# Side-chain replacements in a minibinder for CheD

The target is the probable bacterial chemoreceptor glutamine deamidase CheD.

Target sequence: MQKIKDLMAQLPLYWLHPGELFVSRQATLVTTILGSCVTVCLFHPLHRAGAMCHCLLPVGDLDRDKQSYRYVDSTLPKMIKALKETGLPLQGMQAKLFGGAIITAKSAPVSETSVRIGPANVEMARNVLKNLGIPLVAECVGGHKGYKLFFNSGTGEVFLSRL

Starting binder sequence: DIDIEEAAELLGIDPDGDFELIKSKRDGDEWTVVLRSKRNPKIVLKETYTEYDGEPVLMDIILTKIN

Modelled complex:
Amino acid sequence: MQKIKDLMAQLPLYWLHPGELFVSRQATLVTTILGSCVTVCLFHPLHRAGAMCHCLLPVGDLDRDKQSYRYVDSTLPKMIKALKETGLPLQGMQAKLFGGAIITAKSAPVSETSVRIGPANVEMARNVLKNLGIPLVAECVGGHKGYKLFFNSGTGEVFLSRL
Amino acid sequence: DIDIEEAAELLGIDPDGDFELIKSKRDGDEWTVVLRSKRNPKIVLKETYTEYDGEPVLMDIILTKIN
């Protein structure tokens, strides 16, 4: 926490909400909270810049045809495109993956026709990153507690605590 | 209670998105909402939000295929 306080004094702070995408060449401290949602942090070590998403669901309904960063399968390619538009090459990019917890609801039990989104998000993120050829260099996924994280887009460091 | 538009605004649920909010319930610091896919009405999401630092935070999603 003392390291985070120091970074907050030095960098802009950005709270990333579900369905949002952060992309900037400016070093920024980006924060979010995850349960079943997943975050992919992309970072280019040579250019010292990156991107971060907060996705809710693994696969989207493309018939609605809109700019949405809620879906893992479509957001990761959009992140790459957005980073390329800022001048960053794909070669050398590194990914980190977080979230995808199972936060058992306190109310109704899950029926036999239900899917827990946390694990599905993690699996989709891994598959898409593999297909895009981006090495996944770290992950902290699953479990039964939420994630609070801070991403330093200028260094690639991620600071994580479980809720 | 039926304050669907207010609940959607408080929880950041886009009324023009792929899912329609059809039910909301608040119990203390926990919100549970049910959304239905506009394209496939048999697909339902149950979302749970919990308050952290005064903000509702999306914690869990369960997808159910009804019928």

All structures and binding outcomes described here come from computation rather than measurement.

## R to E at position 39, I to V at 61, L to Y at 63

Binder loop residue R39 grazes target D61. On the binder's fourth strand, I61 packs against target L56, L57 and I117 and makes backbone hydrogen bonds to S36 and I117, while L63 pairs with target V115 and rests on I117.

The mutant is far inferior by the score, and the starting sequence remains the working design. No reliable pose emerges, so none of the replacements can be singled out.

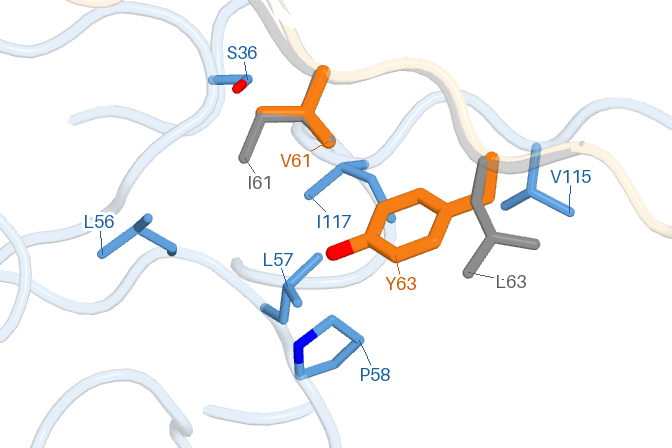
I to V at 61 and L to Y at 63, laid onto the starting pose near target L57, V115 and I117, with old side chains gray, new ones orange and target residues blue. Only one of the repeated predictions is pictured each time, with dashes for its possible hydrogen bonds; the discussion ignores those that don't recur across predictions.

## K to M at position 46, Y to F at 52, I to Q at 61

On the binder's third strand, K46 brushes target S107 and Y52 lies against L163. Binder I61 offers a nonpolar side chain to target L56, L57 and I117.

Superior by the score, this mutant becomes the working design. M46 packs on target A108 and P109, and F52 retains L163. Q61 gives up the leucine packing but keeps I117, adding hydrogen bonds to target S36 and the L56 backbone. Its amide may satisfy polar groups that isoleucine cannot, although no replacement is tested alone.

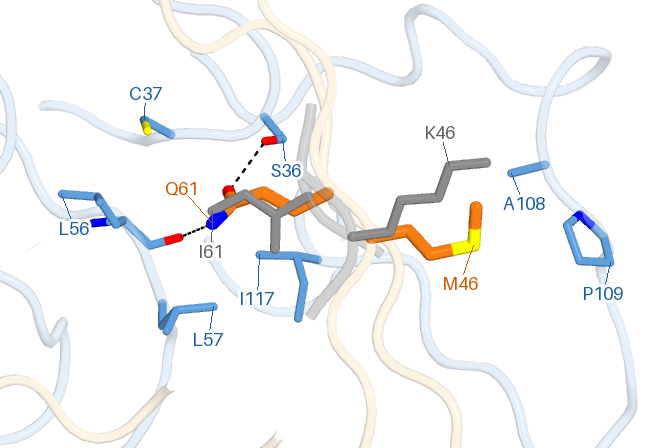
I to Q at 61 and K to M at 46, with target S36, L56, A108, P109 and I117.

## D to S at position 18, F to M at 19

Binder loop residue D18 hydrogen-bonds to target Y71 and the D61 backbone and touches L62. F19, on the first strand, skims target L57.

The pair is inferior by the score and is dropped. S18 only grazes target R64 and Y71, and M19 finds no lasting partner. Serine is probably too short to maintain the aspartate's bonds.

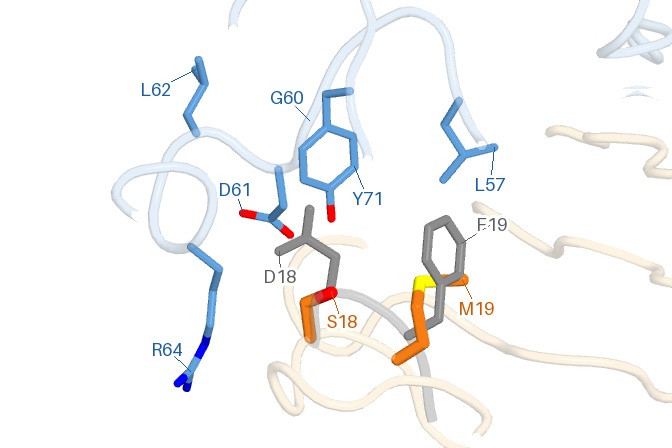
D to S at 18 and F to M at 19, near target L57, D61, L62 and Y71.

## D to S at position 18, Q to L at 61

Binder D18 holds target D61 and Y71, while the Q61 side chain bonds to target S36 and L56.

By the score, the mutant is far inferior. S18 again makes only glancing contacts. L61 packs on target L56 and L57 but loses the amide's bonds and the backbone pairing with I117. Binder D60 and K65 also lose bonds, suggesting that the strand sits less well.

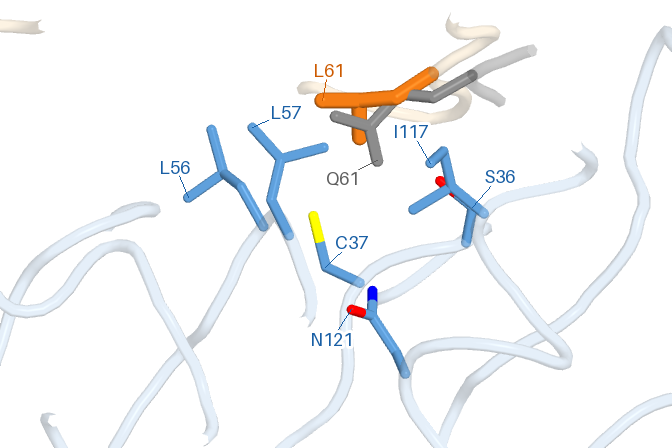
Q to L at 61, among target S36, L56, L57 and I117.

## E to H at position 55, Q to E at 61

Both replacements fall on the binder's fourth strand, where E55 touches target W15 and Q61 bonds to S36 and L56.

The result is far inferior by the score. H55 has no persistent contact, and E61 keeps its backbone bonds but loses those of the side chain. Glutamate resembles glutamine in shape, yet it cannot donate a hydrogen bond, and its charge may be costly here.

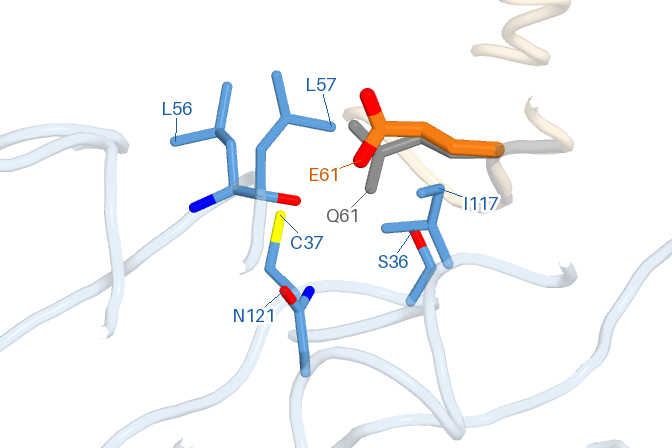
Q to E at 61, beside target S36, L56 and I117.

## F to K at position 19, M to E at 59, L to Y at 63

Binder F19 lightly meets target L57, M59 pairs with S36 and packs on I103, and L63 pairs with V115 and covers I117.

This combination proves far inferior by the score, and its placement is uncertain. Two charges and a bulky ring arrive beside nonpolar target residues, and any could be responsible.

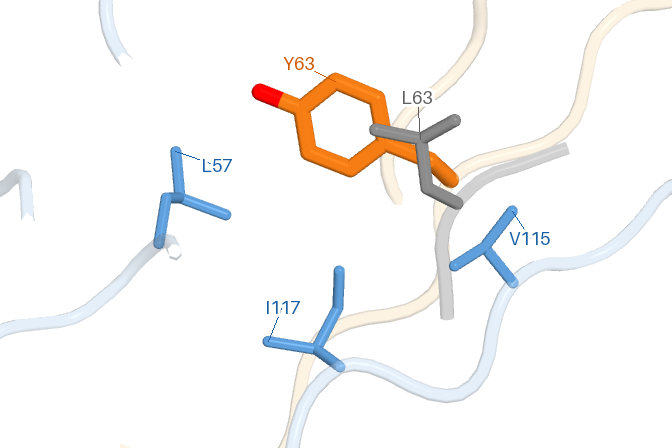
L to Y at 63, near target L57, V115 and I117.

## R to D at position 39, T to V at 48, L to Y at 58

Binder R39 forms a salt bridge with target D61. T48, on the third strand, grazes target T104, and L58, on the fourth, packs on C37 and L56.

The score rates the mutant far inferior, and no dependable complex is predicted. Charge reversal could repel target D61, or tyrosine could crowd the leucine's site.

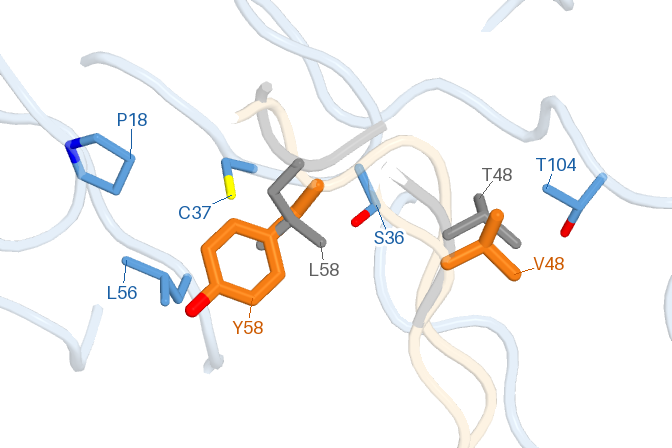
L to Y at 58 and T to V at 48, with target C37, L56 and T104.

## G to W at position 17, T to L at 48

Binder loop residue G17 scarcely reaches target L62, and T48 makes similarly light contact with T104.

The mutant is superior by the score, and both replacements enter the working design. W17 packs on target L56 and R70 and hydrogen-bonds to Y71, while L48 only brushes I103 and T104. Binder D18 loses its bond to target Y71, and Q61 its bond to L56. The indole, a broad surface with a hydrogen-bond donor, plausibly outweighs these losses, though its effect is not isolated.

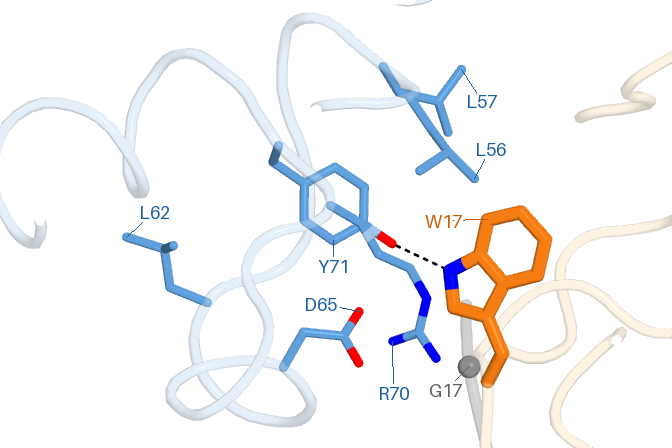
G to W at 17, with target L56, R70 and Y71.

## M to E at position 59, D to N at 60, Q to I at 61

Binder M59 and D60 both pack on target I103, and D60 also bonds to its backbone and forms a salt bridge with R116. Binder Q61 engages target S36 and I117.

This mutant is far inferior by the score and lacks a credible pose. Losing nonpolar packing, a charge pair and an amide together may destabilize the strand's attachment.

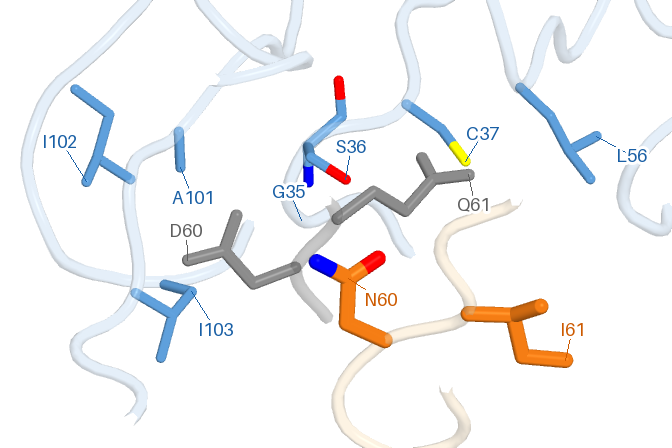
Q to I at 61 and D to N at 60, laid onto the working design's pose near target S36, L56 and I103.

## M to S at position 59, L to T at 63, T to N at 64

Along the binder's fourth strand, M59 covers target I103, L63 covers I117, and T64 hydrogen-bonds to S114.

The outcome is far inferior by the score. T63 and N64 preserve their predecessors' contacts, but S59 no longer reaches target I103. Despite gains elsewhere, binder D60 and K65 lose their bonds to target I103 and T113. Reduced packing at 59 is one plausible cause.

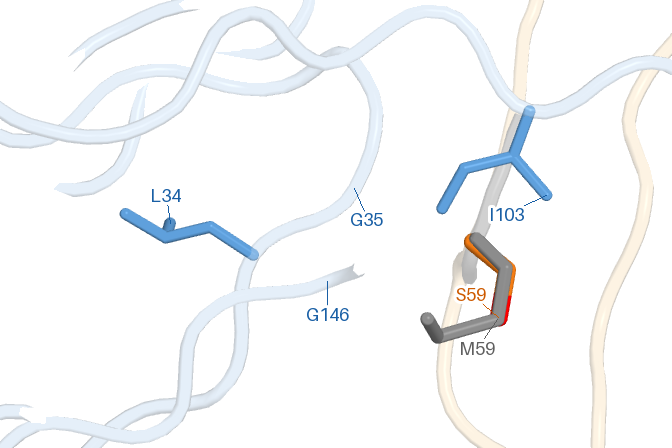
M to S at 59, near target L34, G35 and I103.

## Q to P at position 61, I to F at 62

Binder Q61 bonds to target S36 and I117. Its neighbor I62 lies loosely along target V110 and S114 through I117.

By the score this pair is far inferior. F62 packs on target P109, V110 and S114, but P61 loses both bonds to S36, probably because proline has neither a backbone NH nor a polar side chain. The binder shifts, separating its W17 from target L56 and Y71 and its D14 from R70.

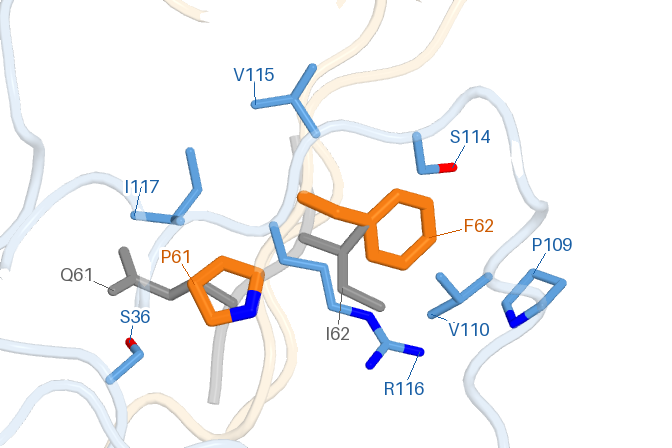
Q to P at 61 and I to F at 62, with target S36, P109, V110 and I117.

## D to G at position 18, D to N at 60

Binder D18 now only skims target R64 and D65, whereas D60 engages I103 and R116.

The mutant scores as far inferior. G18 makes no stable contact, and N60 retains target I103 but loses the R116 salt bridge. Binder K65 also parts from target T113. The charge at 60 probably matters, although glycine may loosen the loop carrying W17.

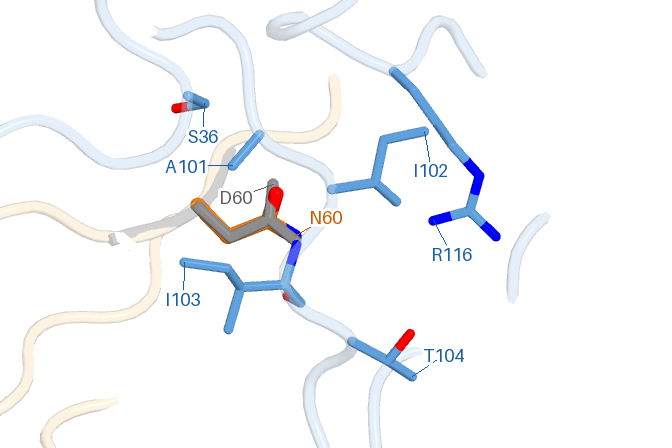
D to N at 60, beside target I103 and R116.

## M to L at position 59, D to S at 60

Binder M59 and D60 share target I103, and D60 pairs with target R116.

These replacements are far inferior by the score, leaving the pose unresolved. Serine cannot form the salt bridge, and branched leucine may fit less well than flexible methionine.

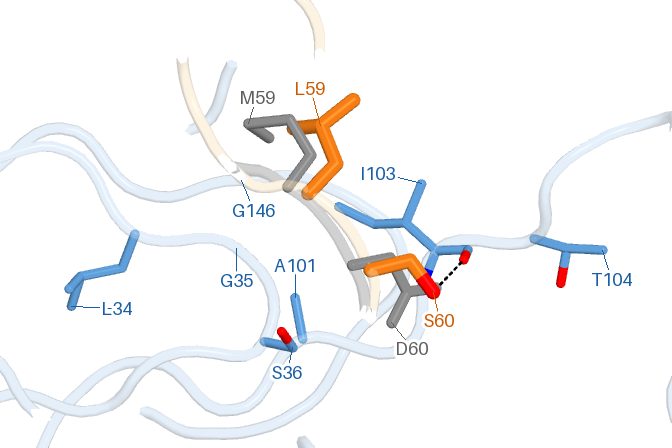
M to L at 59 and D to S at 60, near target G35, S36 and I103.

## F to D at position 19, V to S at 57

Binder F19 packs against target L57, and V57, on the fourth strand, against I33.

The score places the mutant far below the working design. D19 has no regular partner, and S57 only grazes target I33. Binder D60 gains bonds to target T104, but W17 loses L56 and Y71, and D14 loses R70. Polar groups seem poor substitutes at these nonpolar patches.

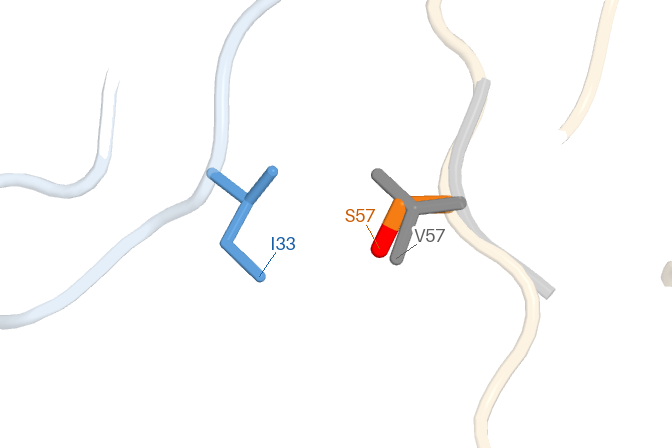
V to S at 57, next to target I33.

## M to I at position 46, D to S at 60, L to F at 63

Binder M46 brushes target S107 and A108, D60 holds I103 and R116, and L63 contacts V115 and I117.

The mutant is far inferior by the score, with no trustworthy placement. Removing the charge at 60 may again contribute, as may the larger ring at 63.

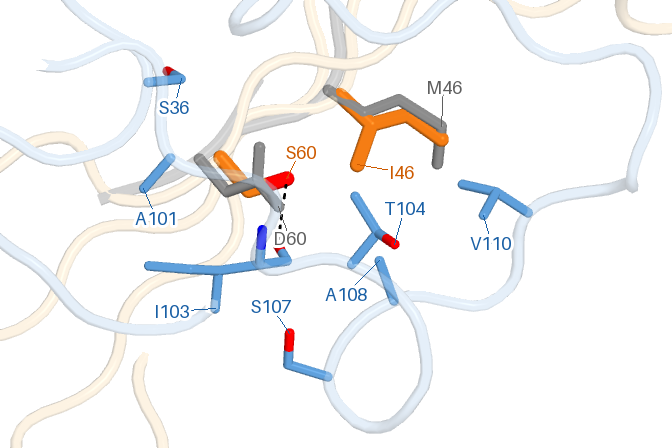
D to S at 60 and M to I at 46, with target I103, S107 and A108.

## M to F at position 59, D to L at 60, I to Y at 62

Binder M59 and D60 lie against target I103, with D60 also reaching R116. Binder I62 lightly touches target V110 and S114 through I117.

This set is far inferior by the score and yields no convincing pose. Added bulk and the lost charge are both possible explanations.

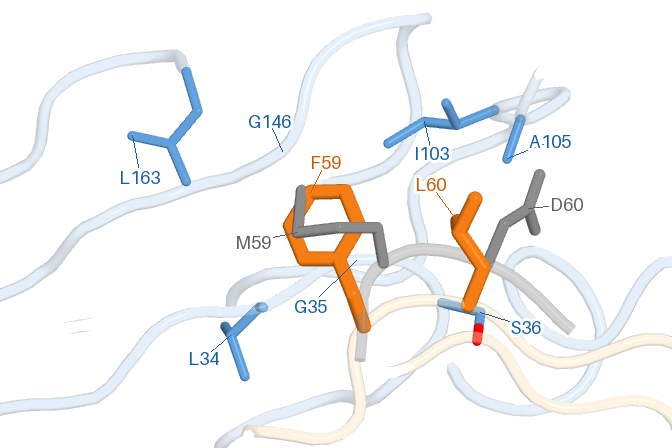
M to F at 59 and D to L at 60, near target G35, S36 and I103.

## What the target wants from a binder

The best design carries W17, M46, L48, F52 and Q61. It is far superior to the start by the score, and its interface is predicted with confidence.

Final binder sequence: DIDIEEAAELLGIDPDWDFELIKSKRDGDEWTVVLRSKRNPKIVLMELYTEFDGEPVLMDQILTKIN

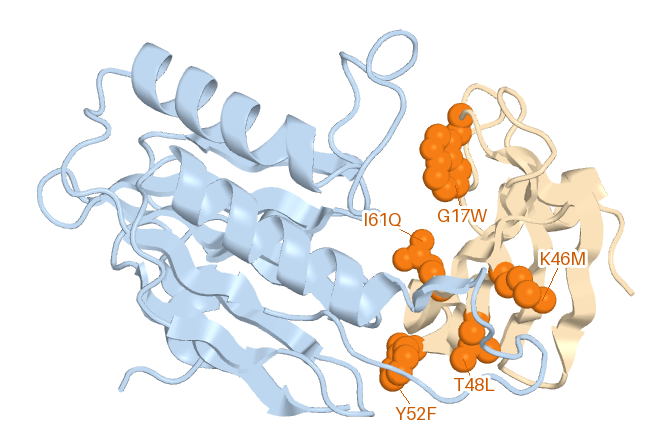
The final complex, with the target pale blue, the binder pale orange and side chains that differ from the start as orange spheres.

The predictions favor a binder strand whose backbone pairs with target S36, T113, V115 and I117. Along it, they favor nonpolar side chains at 57 for target I33, at 58 for C37 and L56, at 59 for I103 and at 63 for I117. The preferred polar residues are an aspartate at 60 facing target R116, a glutamine at 61 bonding to S36, and a hydrogen-bonding side chain at 64 for S114.

Beyond the strand, the modelled interface uses binder W17 against target L56, R70 and Y71, F19 and L45 against L57, and F52 against I33 and L163. Binder D14 and R39 form salt bridges with target R70 and D61, respectively.

The predictions disfavor removing the charge at 60, reversing it at 39, placing leucine, glutamate or proline at 61, adding aromatic bulk at 58, 59 or 63, and making 19, 57 or 59 polar. Because every mutant combines replacements, these preferences remain inferences about individual positions.